This site on the target, a secreted bacterial protein, poses a mixed chemical problem. One strand carries Arg60, Thr61, Tyr62, Phe63 and Asp64, so a basic side chain, two aromatic rings and an acid sit close together. Nearby strands add the acids Asp149 and Glu151 and the small residues Thr171 to Thr173. A binder has to cover the greasy patches without stranding the charges. Every structure and outcome described here is computed; none has been measured.

Target sequence: MKILSTALSTAVVGALATTAFIATPASAAHPRKTQPANPTTIGASCSTPGETGQTVKVVRTYFDGSAGTWTVSNYNDEPIPVTRSVTETKTRDWNVSVGVDFPLLDVIHISISASYSSSQSFQVGETIGPYNLAPGKTAVLQAGWLVSDFEGEHTVCGADHTWQGKGDHFTATLPKERHVAISTRDNDQLGA

Starting binder sequence: MPILKSKKVKEKKGLILYKLYVYDVLTGKEEYLYKVEKDGKWVSIFFDTLKKAEKFLEREAKKL

Structure prediction before any mutation:
Amino acid sequence: MKILSTALSTAVVGALATTAFIATPASAAHPRKTQPANPTTIGASCSTPGETGQTVKVVRTYFDGSAGTWTVSNYNDEPIPVTRSVTETKTRDWNVSVGVDFPLLDVIHISISASYSSSQSFQVGETIGPYNLAPGKTAVLQAGWLVSDFEGEHTVCGADHTWQGKGDHFTATLPKERHVAISTRDNDQLGA
Amino acid sequence: MPILKSKKVKEKKGLILYKLYVYDVLTGKEEYLYKVEKDGKWVSIFFDTLKKAEKFLEREAKKL
Repeated sequence: MKILSTALSTAVVGALATTAFIATPASAAHPRKTQPANPTTIGASCSTPGETGQTVKVVRTYFDGSAGTWTVSNYNDEPIPVTRSVTETKTRDWNVSVGVDFPLLDVIHISISASYSSSQSFQVGETIGPYNLAPGKTAVLQAGWLVSDFEGEHTVCGADHTWQGKGDHFTATLPKERHVAISTRDNDQLGA
Repeated sequence: MPILKSKKVKEKKGLILYKLYVYDVLTGKEEYLYKVEKDGKWVSIFFDTLKKAEKFLEREAKKL
């Protein structure tokens, strides 16, 4: 079964984040404007009825192990170091739903964490490891990214001077940081 | 997140809702989650209930 999560469509999502600056460079004058980043908390006080903002939250953080997988067995009677070199650039790009017409990354940086980015890579020539592998053990190394799913919506300052959700829910998935997952098992028996 | 099993649950206007049995390497947990795809690409986050995924599907279908 193939991992579908590696199908990144940053160009499509990027067009949404940049308000679909699609193909007309001279007229680049989609007169549409991206909204400013204005992170808000629904229910908190606001000064100017009609002012707009955004709210986001983390729904789930998980591991996307699609940058590479290696298996190594230690049939020796001593521990060994395990290293691997990155031989091909692997990149995880963000994915953003329709309706994000503001600098989402800025909102996330302000309201959640500065560690998120729109793209993170393993570069050719980087070293993974060293990891210590005990005698009699087989390790599986998976390189990839910690990735978070986000939900959010646009907000508006109500006549009651509180931030209210507009109900226009949007979603995004962003890389948080690179990660290498390691699991071990006992070696296969070398029979005869 | 490795997908161990997948099953198409619902389709509307080219959007396909899947029930996925996934393995979370960070926690060691296996669970059912839901995702929506269009044209061979995931267009949603992981949802933990069918109801949430169906709401997303309906919202996106109205835009088409």

In the starting model, the binder's Met1 packs against the target's Tyr62 and pairs backbone to backbone with Phe63. Val25 and Leu26 cover Phe63, and Leu26 also reaches Tyr62 and Leu146. Glu31 forms a salt bridge with Arg60, which Leu33 also covers. In a loop, Ile45 packs on Val59, Asp149, Glu151 and Thr171, while Phe46 lies on Tyr62 and its backbone hydrogen-bonds to Asp149. This design is the first running best.

### Mutant 1: S6T, E31H, I45Y

In simulations of the complex with the target, the S6T, E31H, I45Y variant is predicted to bind far less favorably than the running best, which stays as it was. Ser6, on the first strand, has no steady target contact. Glu31 holds the salt bridge with Arg60, and Ile45 fills the patch around Asp149 and Thr171. The mutant's placement is too uncertain for its new contacts to be read. One likely factor is charge: histidine is a poor substitute for an acid facing Arg60.

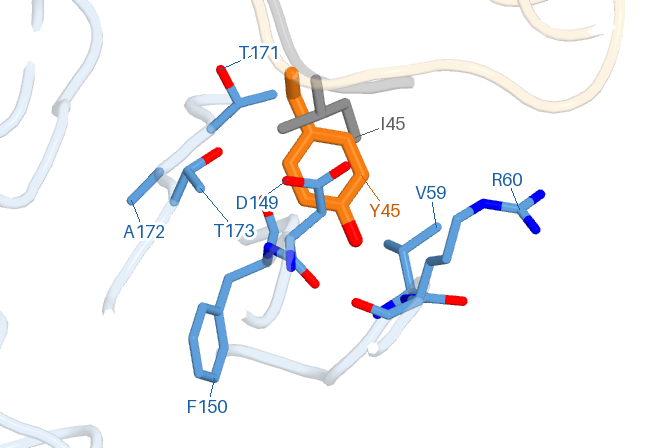
Close-up of I45Y, laid onto the earlier design's pose, with the old side chain gray, the new one orange and target residues including Val59, Asp149 and Thr171 in blue. Dashes in these pictures mark polar contacts in a single prediction; the description keeps to bonds found in a majority of the models.

### Mutant 2: K41Y, F46M

The predicted interaction between the target and the K41Y, F46M variant suffers badly, and neither change is kept. Residue 41, in a loop, lacks steady target contact before and after. Met46 still packs on Tyr62, adds Arg60, and keeps the backbone hydrogen bond to Asp149, though the pose shifts. The contact list alone therefore doesn't explain the loss. Phenylalanine's aromatic ring, which methionine lacks, may matter beside Tyr62.

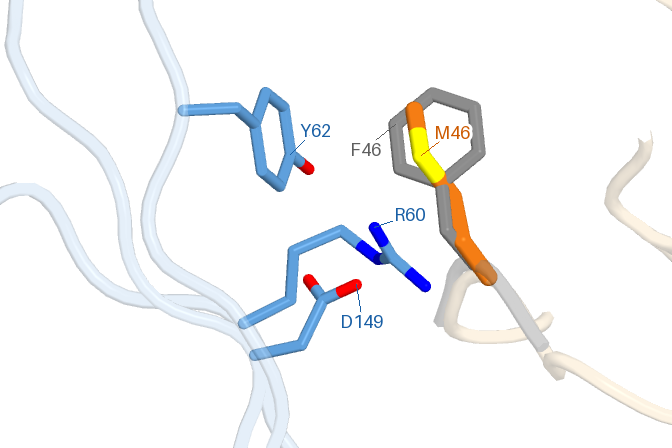
Close-up of F46M with the target's Arg60, Tyr62 and Asp149.

### Mutant 3: I3F, K41Q

Let's talk about I3F and K41Q. Together they are predicted to hurt binding to the target severely, so the running best is unchanged. Ile3 lies on the binder's first strand and Lys41 in a loop; neither makes steady contact with the target beforehand. The model of the mutant gives no dependable view of the interface, and the earlier contacts offer no explanation for the drop.

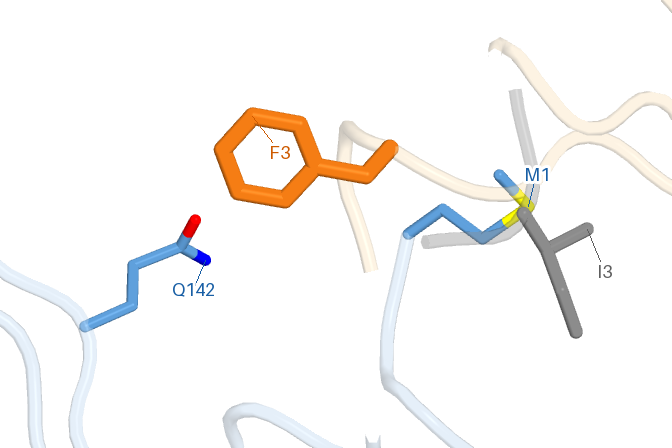
Close-up of I3F, laid onto the earlier design's pose, with the target's Met1 and Gln142.

### Mutant 4: K41L, I45V

K41L and I45V, when placed in the running best, are predicted to shift binding to the target unfavorably, by a plain margin, and are dropped. Leu41 touches the target no more steadily than Lys41 did. Val45 keeps Asp149 and Thr171 but loses Val59 and Glu151. Elsewhere, the binder's Phe56 gains packing on Thr171 as the pose shifts. The smaller valine probably covers too little of this patch, though the change at position 41 came with it.

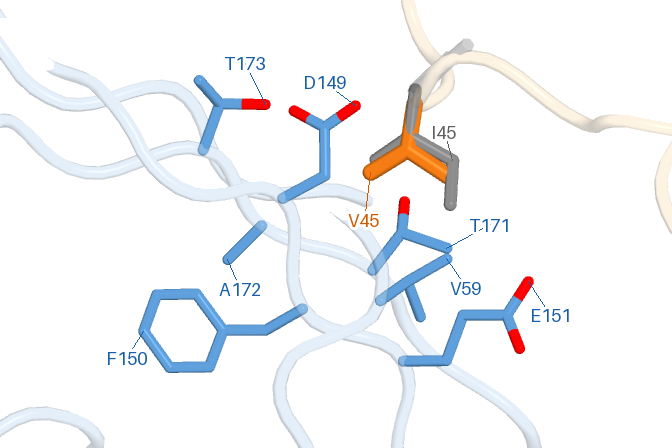
Close-up of I45V with target residues including Val59, Asp149, Glu151 and Thr171.

### Mutant 5: L4I, K5M, I45H

Introducing L4I, K5M and I45H into the binder is predicted to lower its affinity for the target greatly, and the running best stands. Leu4 and Lys5 are first-strand residues without steady target contacts. Ile45 is the one with an established role, against Val59, Asp149, Glu151 and Thr171. No trustworthy arrangement emerges for the mutant. Histidine's polarity may suit this packing position poorly, but the three changes can't be separated.

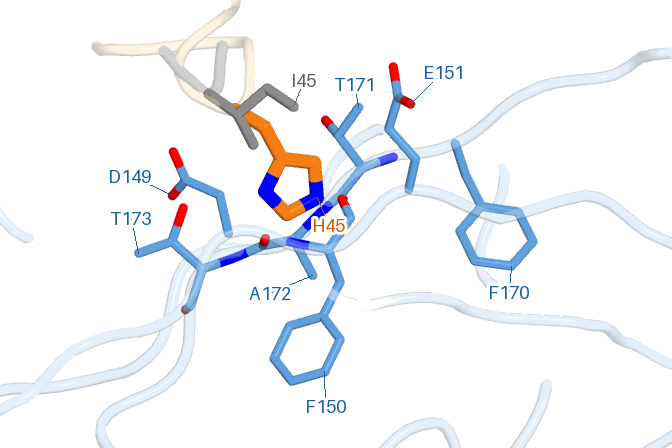
Close-up of I45H, laid onto the earlier design's pose, with target residues including Asp149, Glu151 and Thr171.

### Mutant 6: M1D, I45L, F47L

If the binder undergoes M1D, I45L and F47L, its complex with the target is expected to form much less readily; none of these changes is carried forward. Met1 packs on Tyr62 and pairs with the backbone of Phe63, Ile45 fills its usual patch, and Phe47 only grazes Glu151. The mutant's own contacts can't be read with confidence. A charged aspartate is probably a poor replacement for greasy Met1 against Tyr62.

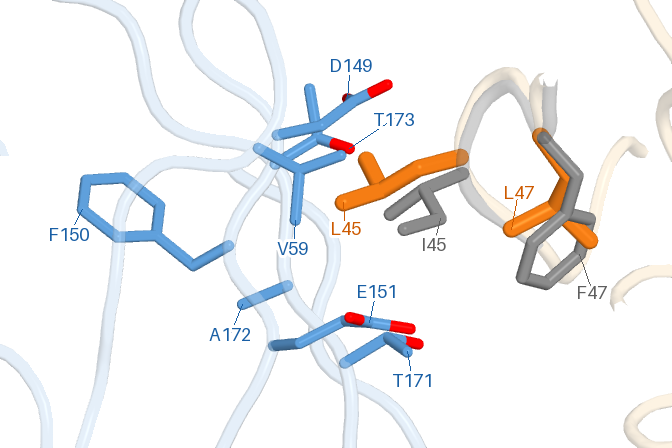
Close-up of I45L and F47L, laid onto the earlier design's pose, with target residues including Asp149, Glu151 and Thr171.

### Mutant 7: P2E, D24N, F46Y

In simulations of the complex with the target, the P2E, D24N, F46Y variant is predicted to bind more favorably than the running best, by a plain margin. All three changes are kept, and this mutant becomes the running best. Asp24, on the second strand, had no steady contact; the side chain of Asn24 hydrogen-bonds to the backbone of Thr61 and packs on Tyr62. Tyr46 keeps the packing on Tyr62 and the backbone bond to Asp149 that Phe46 had. Glu2 lightly meets Gln142, and Leu26 now also covers Thr61. The new Asn24 contacts may well contribute, but no single change can claim the gain.

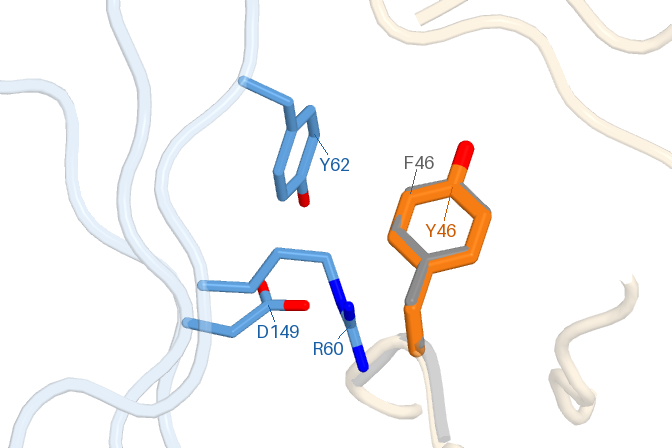
Close-up of F46Y with the target's Arg60, Tyr62 and Asp149.

### Mutant 8: L26A, Y46H

The predicted interaction between the target and the L26A, Y46H variant suffers heavily, and the running best is retained. Leu26, in a loop, covers Thr61, Tyr62, Phe63 and Leu146; Tyr46 packs on Tyr62. Where the altered side chains settle remains unclear in the model. Alanine is much smaller than leucine, so it likely leaves part of that greasy surface uncovered.

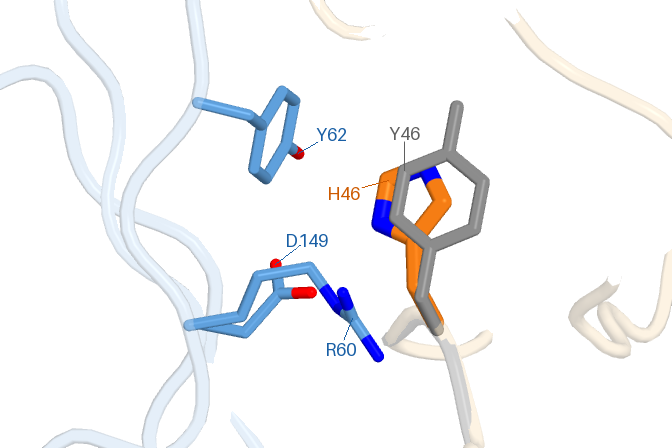
Close-up of Y46H with the target's Arg60, Tyr62 and Asp149.

### Mutant 9: I45V, Y46F

Let's talk about I45V and Y46F. As a pair they are predicted to hurt binding to the target, plainly though not drastically, and both are discarded. Val45 keeps Asp149 and Thr171 but gives up Glu151. Phe46 still packs on Tyr62, and its backbone now hydrogen-bonds to Arg60 as well as Asp149. The pose shifts too. Valine's smaller size again offers a plausible reason, without excluding a cost from losing tyrosine's hydroxyl.

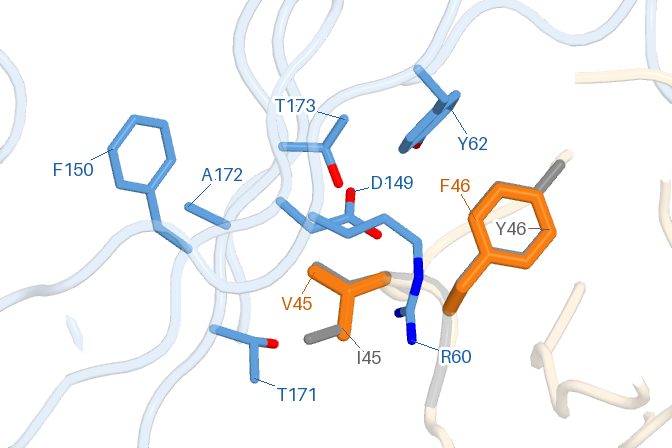
Close-up of I45V and Y46F, the old binder laid onto the new pose, with target residues including Arg60, Tyr62, Asp149 and Thr171.

### Mutant 10: M1F, D48T, R59K

M1F, D48T and R59K, when placed in the running best, are predicted to shift binding to the target very unfavorably, so the running best doesn't change. Met1 has its packing on Tyr62 and its backbone pairing with Phe63. Asp48, in a loop, lightly meets Arg60, and Arg59, on the helix, lightly meets His169. The mutant's interface isn't resolved reliably. D48T does remove a negative charge near Arg60, which may contribute.

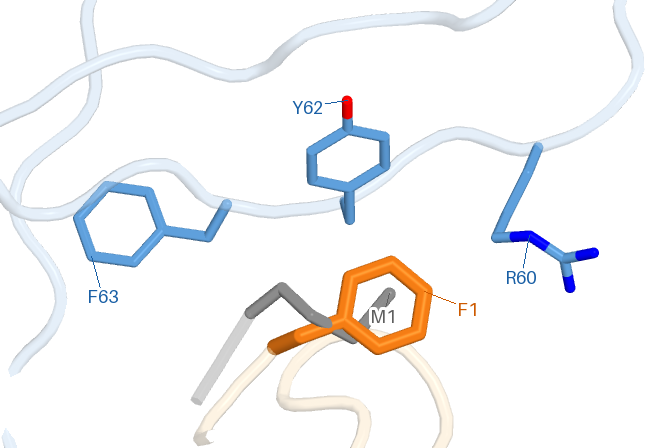
Close-up of M1F, laid onto the earlier design's pose, with the target's Arg60, Tyr62 and Phe63.

### Mutant 11: Y46V, F56L

Introducing Y46V and F56L into the binder is predicted to lower its affinity for the target drastically, and both are rejected. Tyr46 loses its packing on Tyr62 and its backbone bond to Asp149; Val46 has no steady contact at all. Phe56, on the helix, had only brushed Ser97 and Thr171, and Leu56 holds neither steadily. The binder adopts a different pose. Small, non-aromatic valine probably can't cover Tyr62 as tyrosine does.

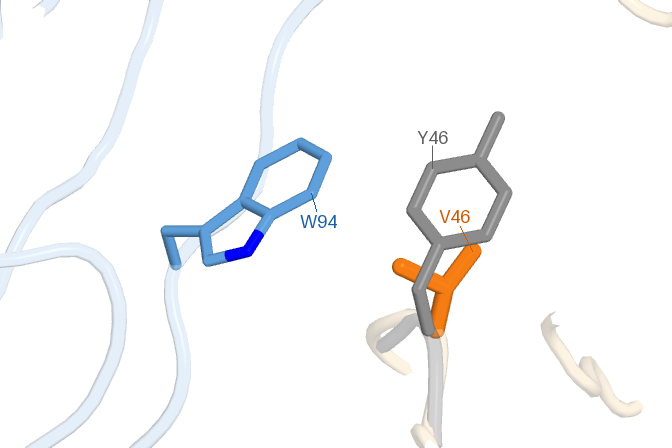
Close-up of Y46V, the old binder laid onto the new pose, with the target's Trp94.

### Mutant 12: V25Y, I45T

If the binder undergoes V25Y and I45T, its complex with the target is expected to form far less readily, and the running best remains in place. Tyr25 keeps Phe63 and gains packing on Ala181 and a hydrogen bond to His179. Thr45 holds Asp149 and Thr171 and adds Ala172, but loses Glu151, which Lys52 now meets in a salt bridge. Leu26 loses Phe63 as the pose shifts. The new contacts evidently don't compensate in the model; the more polar threonine may be one reason.

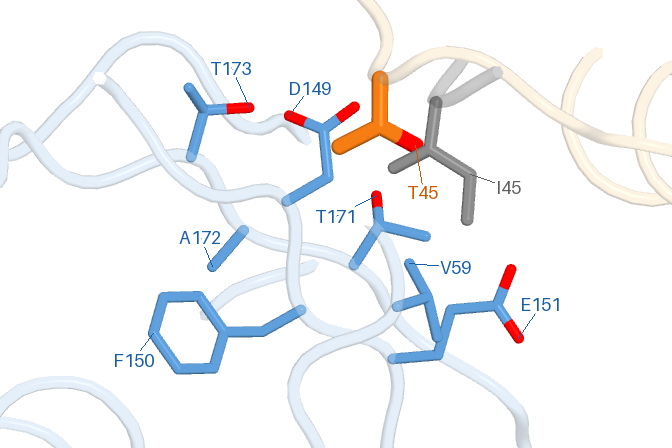
Close-up of I45T with target residues including Asp149, Glu151, Thr171 and Ala172.

### Mutant 13: V25M, Y46L

In simulations of the complex with the target, the V25M, Y46L variant is predicted to bind far less favorably than the running best, and neither change is adopted. Met25 keeps Phe63 and adds Ala181. Leu46 retains both the packing on Tyr62 and the backbone bond to Asp149, although the pose shifts. These contacts look sound, so they don't explain the fall. Losing the aromatic ring at position 46 is a possible factor.

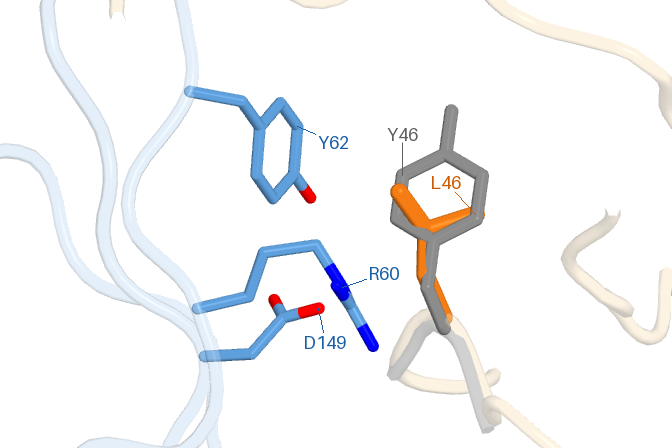
Close-up of Y46L with the target's Arg60, Tyr62 and Asp149.

### Mutant 14: L26F, E60D

The predicted interaction between the target and the L26F, E60D variant suffers, by a plain margin, and the running best carries on unaltered. Phe26 keeps Tyr62, Phe63 and Leu146 and gains His179, but loses Thr61. Asn24 also loses its hydrogen bond to the Thr61 backbone and its packing on Tyr62. On the helix, Glu60 lightly meets Ser97 and Val98, whereas Asp60 reaches only Val98. The bulkier Phe26 may disturb the neighboring Asn24 contacts.

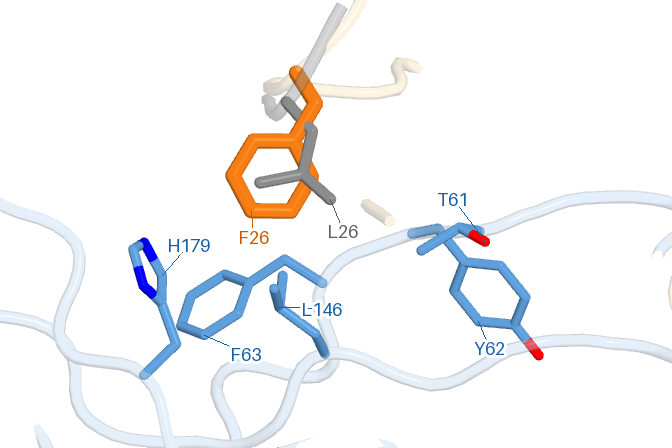
Close-up of L26F with target residues including Thr61, Tyr62, Phe63 and His179.

### Mutant 15: M1F, V25F, F47N

Let's talk about M1F, V25F and F47N. The combination is predicted to hurt binding to the target severely, and it is set aside. Phe1 packs on Arg60 and Tyr62 and keeps the backbone pairing with Phe63. Phe25 holds Phe63 and adds Gln142. Asn47 lightly meets Arg60 but no longer Glu151. The pose is different overall, and the extra aromatic contacts don't rescue it. Added bulk at positions 1 and 25 may fit poorly here.

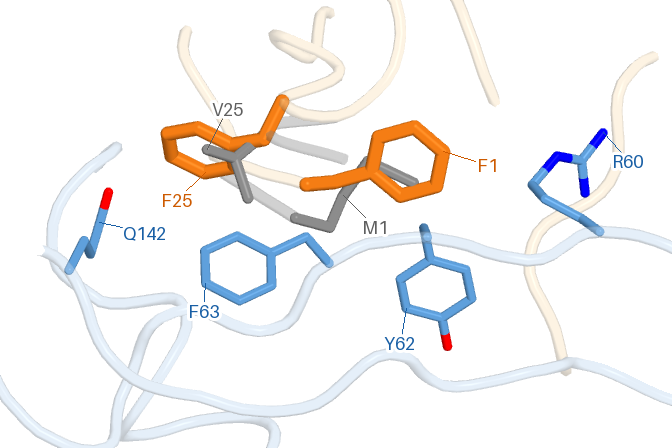
Close-up of M1F and V25F, the old binder laid onto the new pose, with the target's Arg60, Tyr62, Phe63 and Gln142.

### Mutant 16: K19H, L57I

K19H and L57I, when placed in the running best, are predicted to shift binding to the target favorably, by a plain margin. Both are kept, giving a new running best. Residue 19 is on the second strand and residue 57 on the helix; neither makes steady target contact before or after. Elsewhere, Phe47 gains packing on Thr171 and Lys52 forms a salt bridge with Glu151. How the two changes bring this about isn't clear from the contacts.

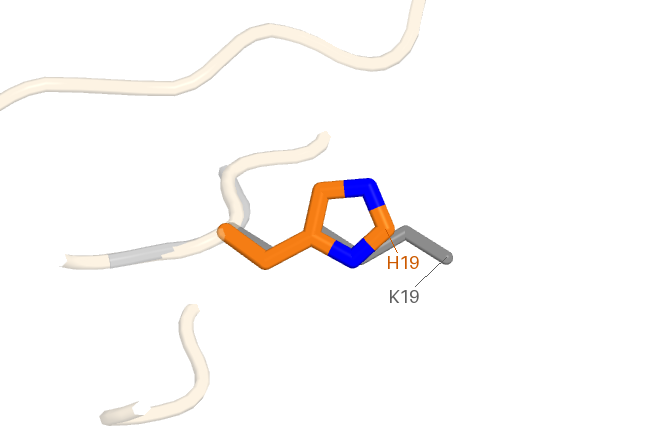
Close-up of K19H, with no target residue near enough to be drawn.

The last mutant is the best design overall, and its predicted binding is far better than the starting design's. It carries P2E, K19H, D24N, F46Y and L57I.

Best binder sequence: MEILKSKKVKEKKGLILYHLYVYNVLTGKEEYLYKVEKDGKWVSIYFDTLKKAEKFIEREAKKL

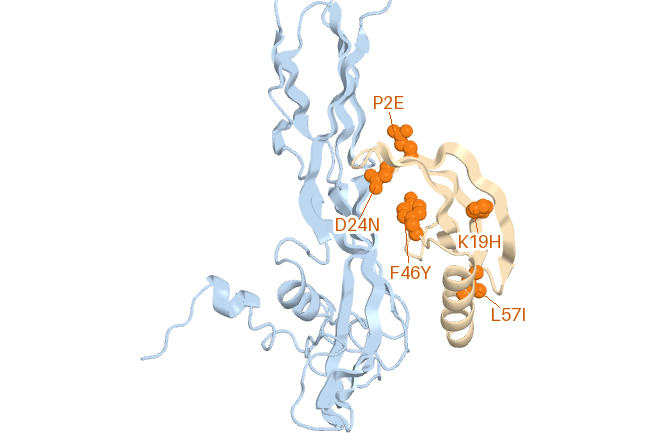
The whole complex, target pale blue and binder pale orange, with side chains that differ from the start as orange spheres.

### What this target wants from a binder

The predictions favor a greasy edge against Tyr62 and Phe63: methionine at position 1, valine at 25 and leucine at 26. Larger side chains at 25 and 26, alanine at 26, and aspartate or phenylalanine at 1 all accompany losses. Position 45 favors isoleucine. Valine appears in mutants that fare worse there, and leucine, threonine, histidine and tyrosine in mutants that fare much worse.

Position 46 favors the large aromatic ring of tyrosine or phenylalanine over Tyr62, with tyrosine in the best design; methionine, leucine, valine and histidine all coincide with large losses. Asn24 offers a polar side chain to the Thr61 backbone. Charges do best opposite their partners: Glu31 by Arg60, and Lys52 by Glu151. The binder's Lys63 sits near the target's Arg32, a like-charge pairing worth avoiding in principle, though no mutant tests it.

Because every mutant combines changes, these preferences are inferences, not isolated effects. New contacts alone are also a weak guide: several mutants gain them and are still predicted to bind worse.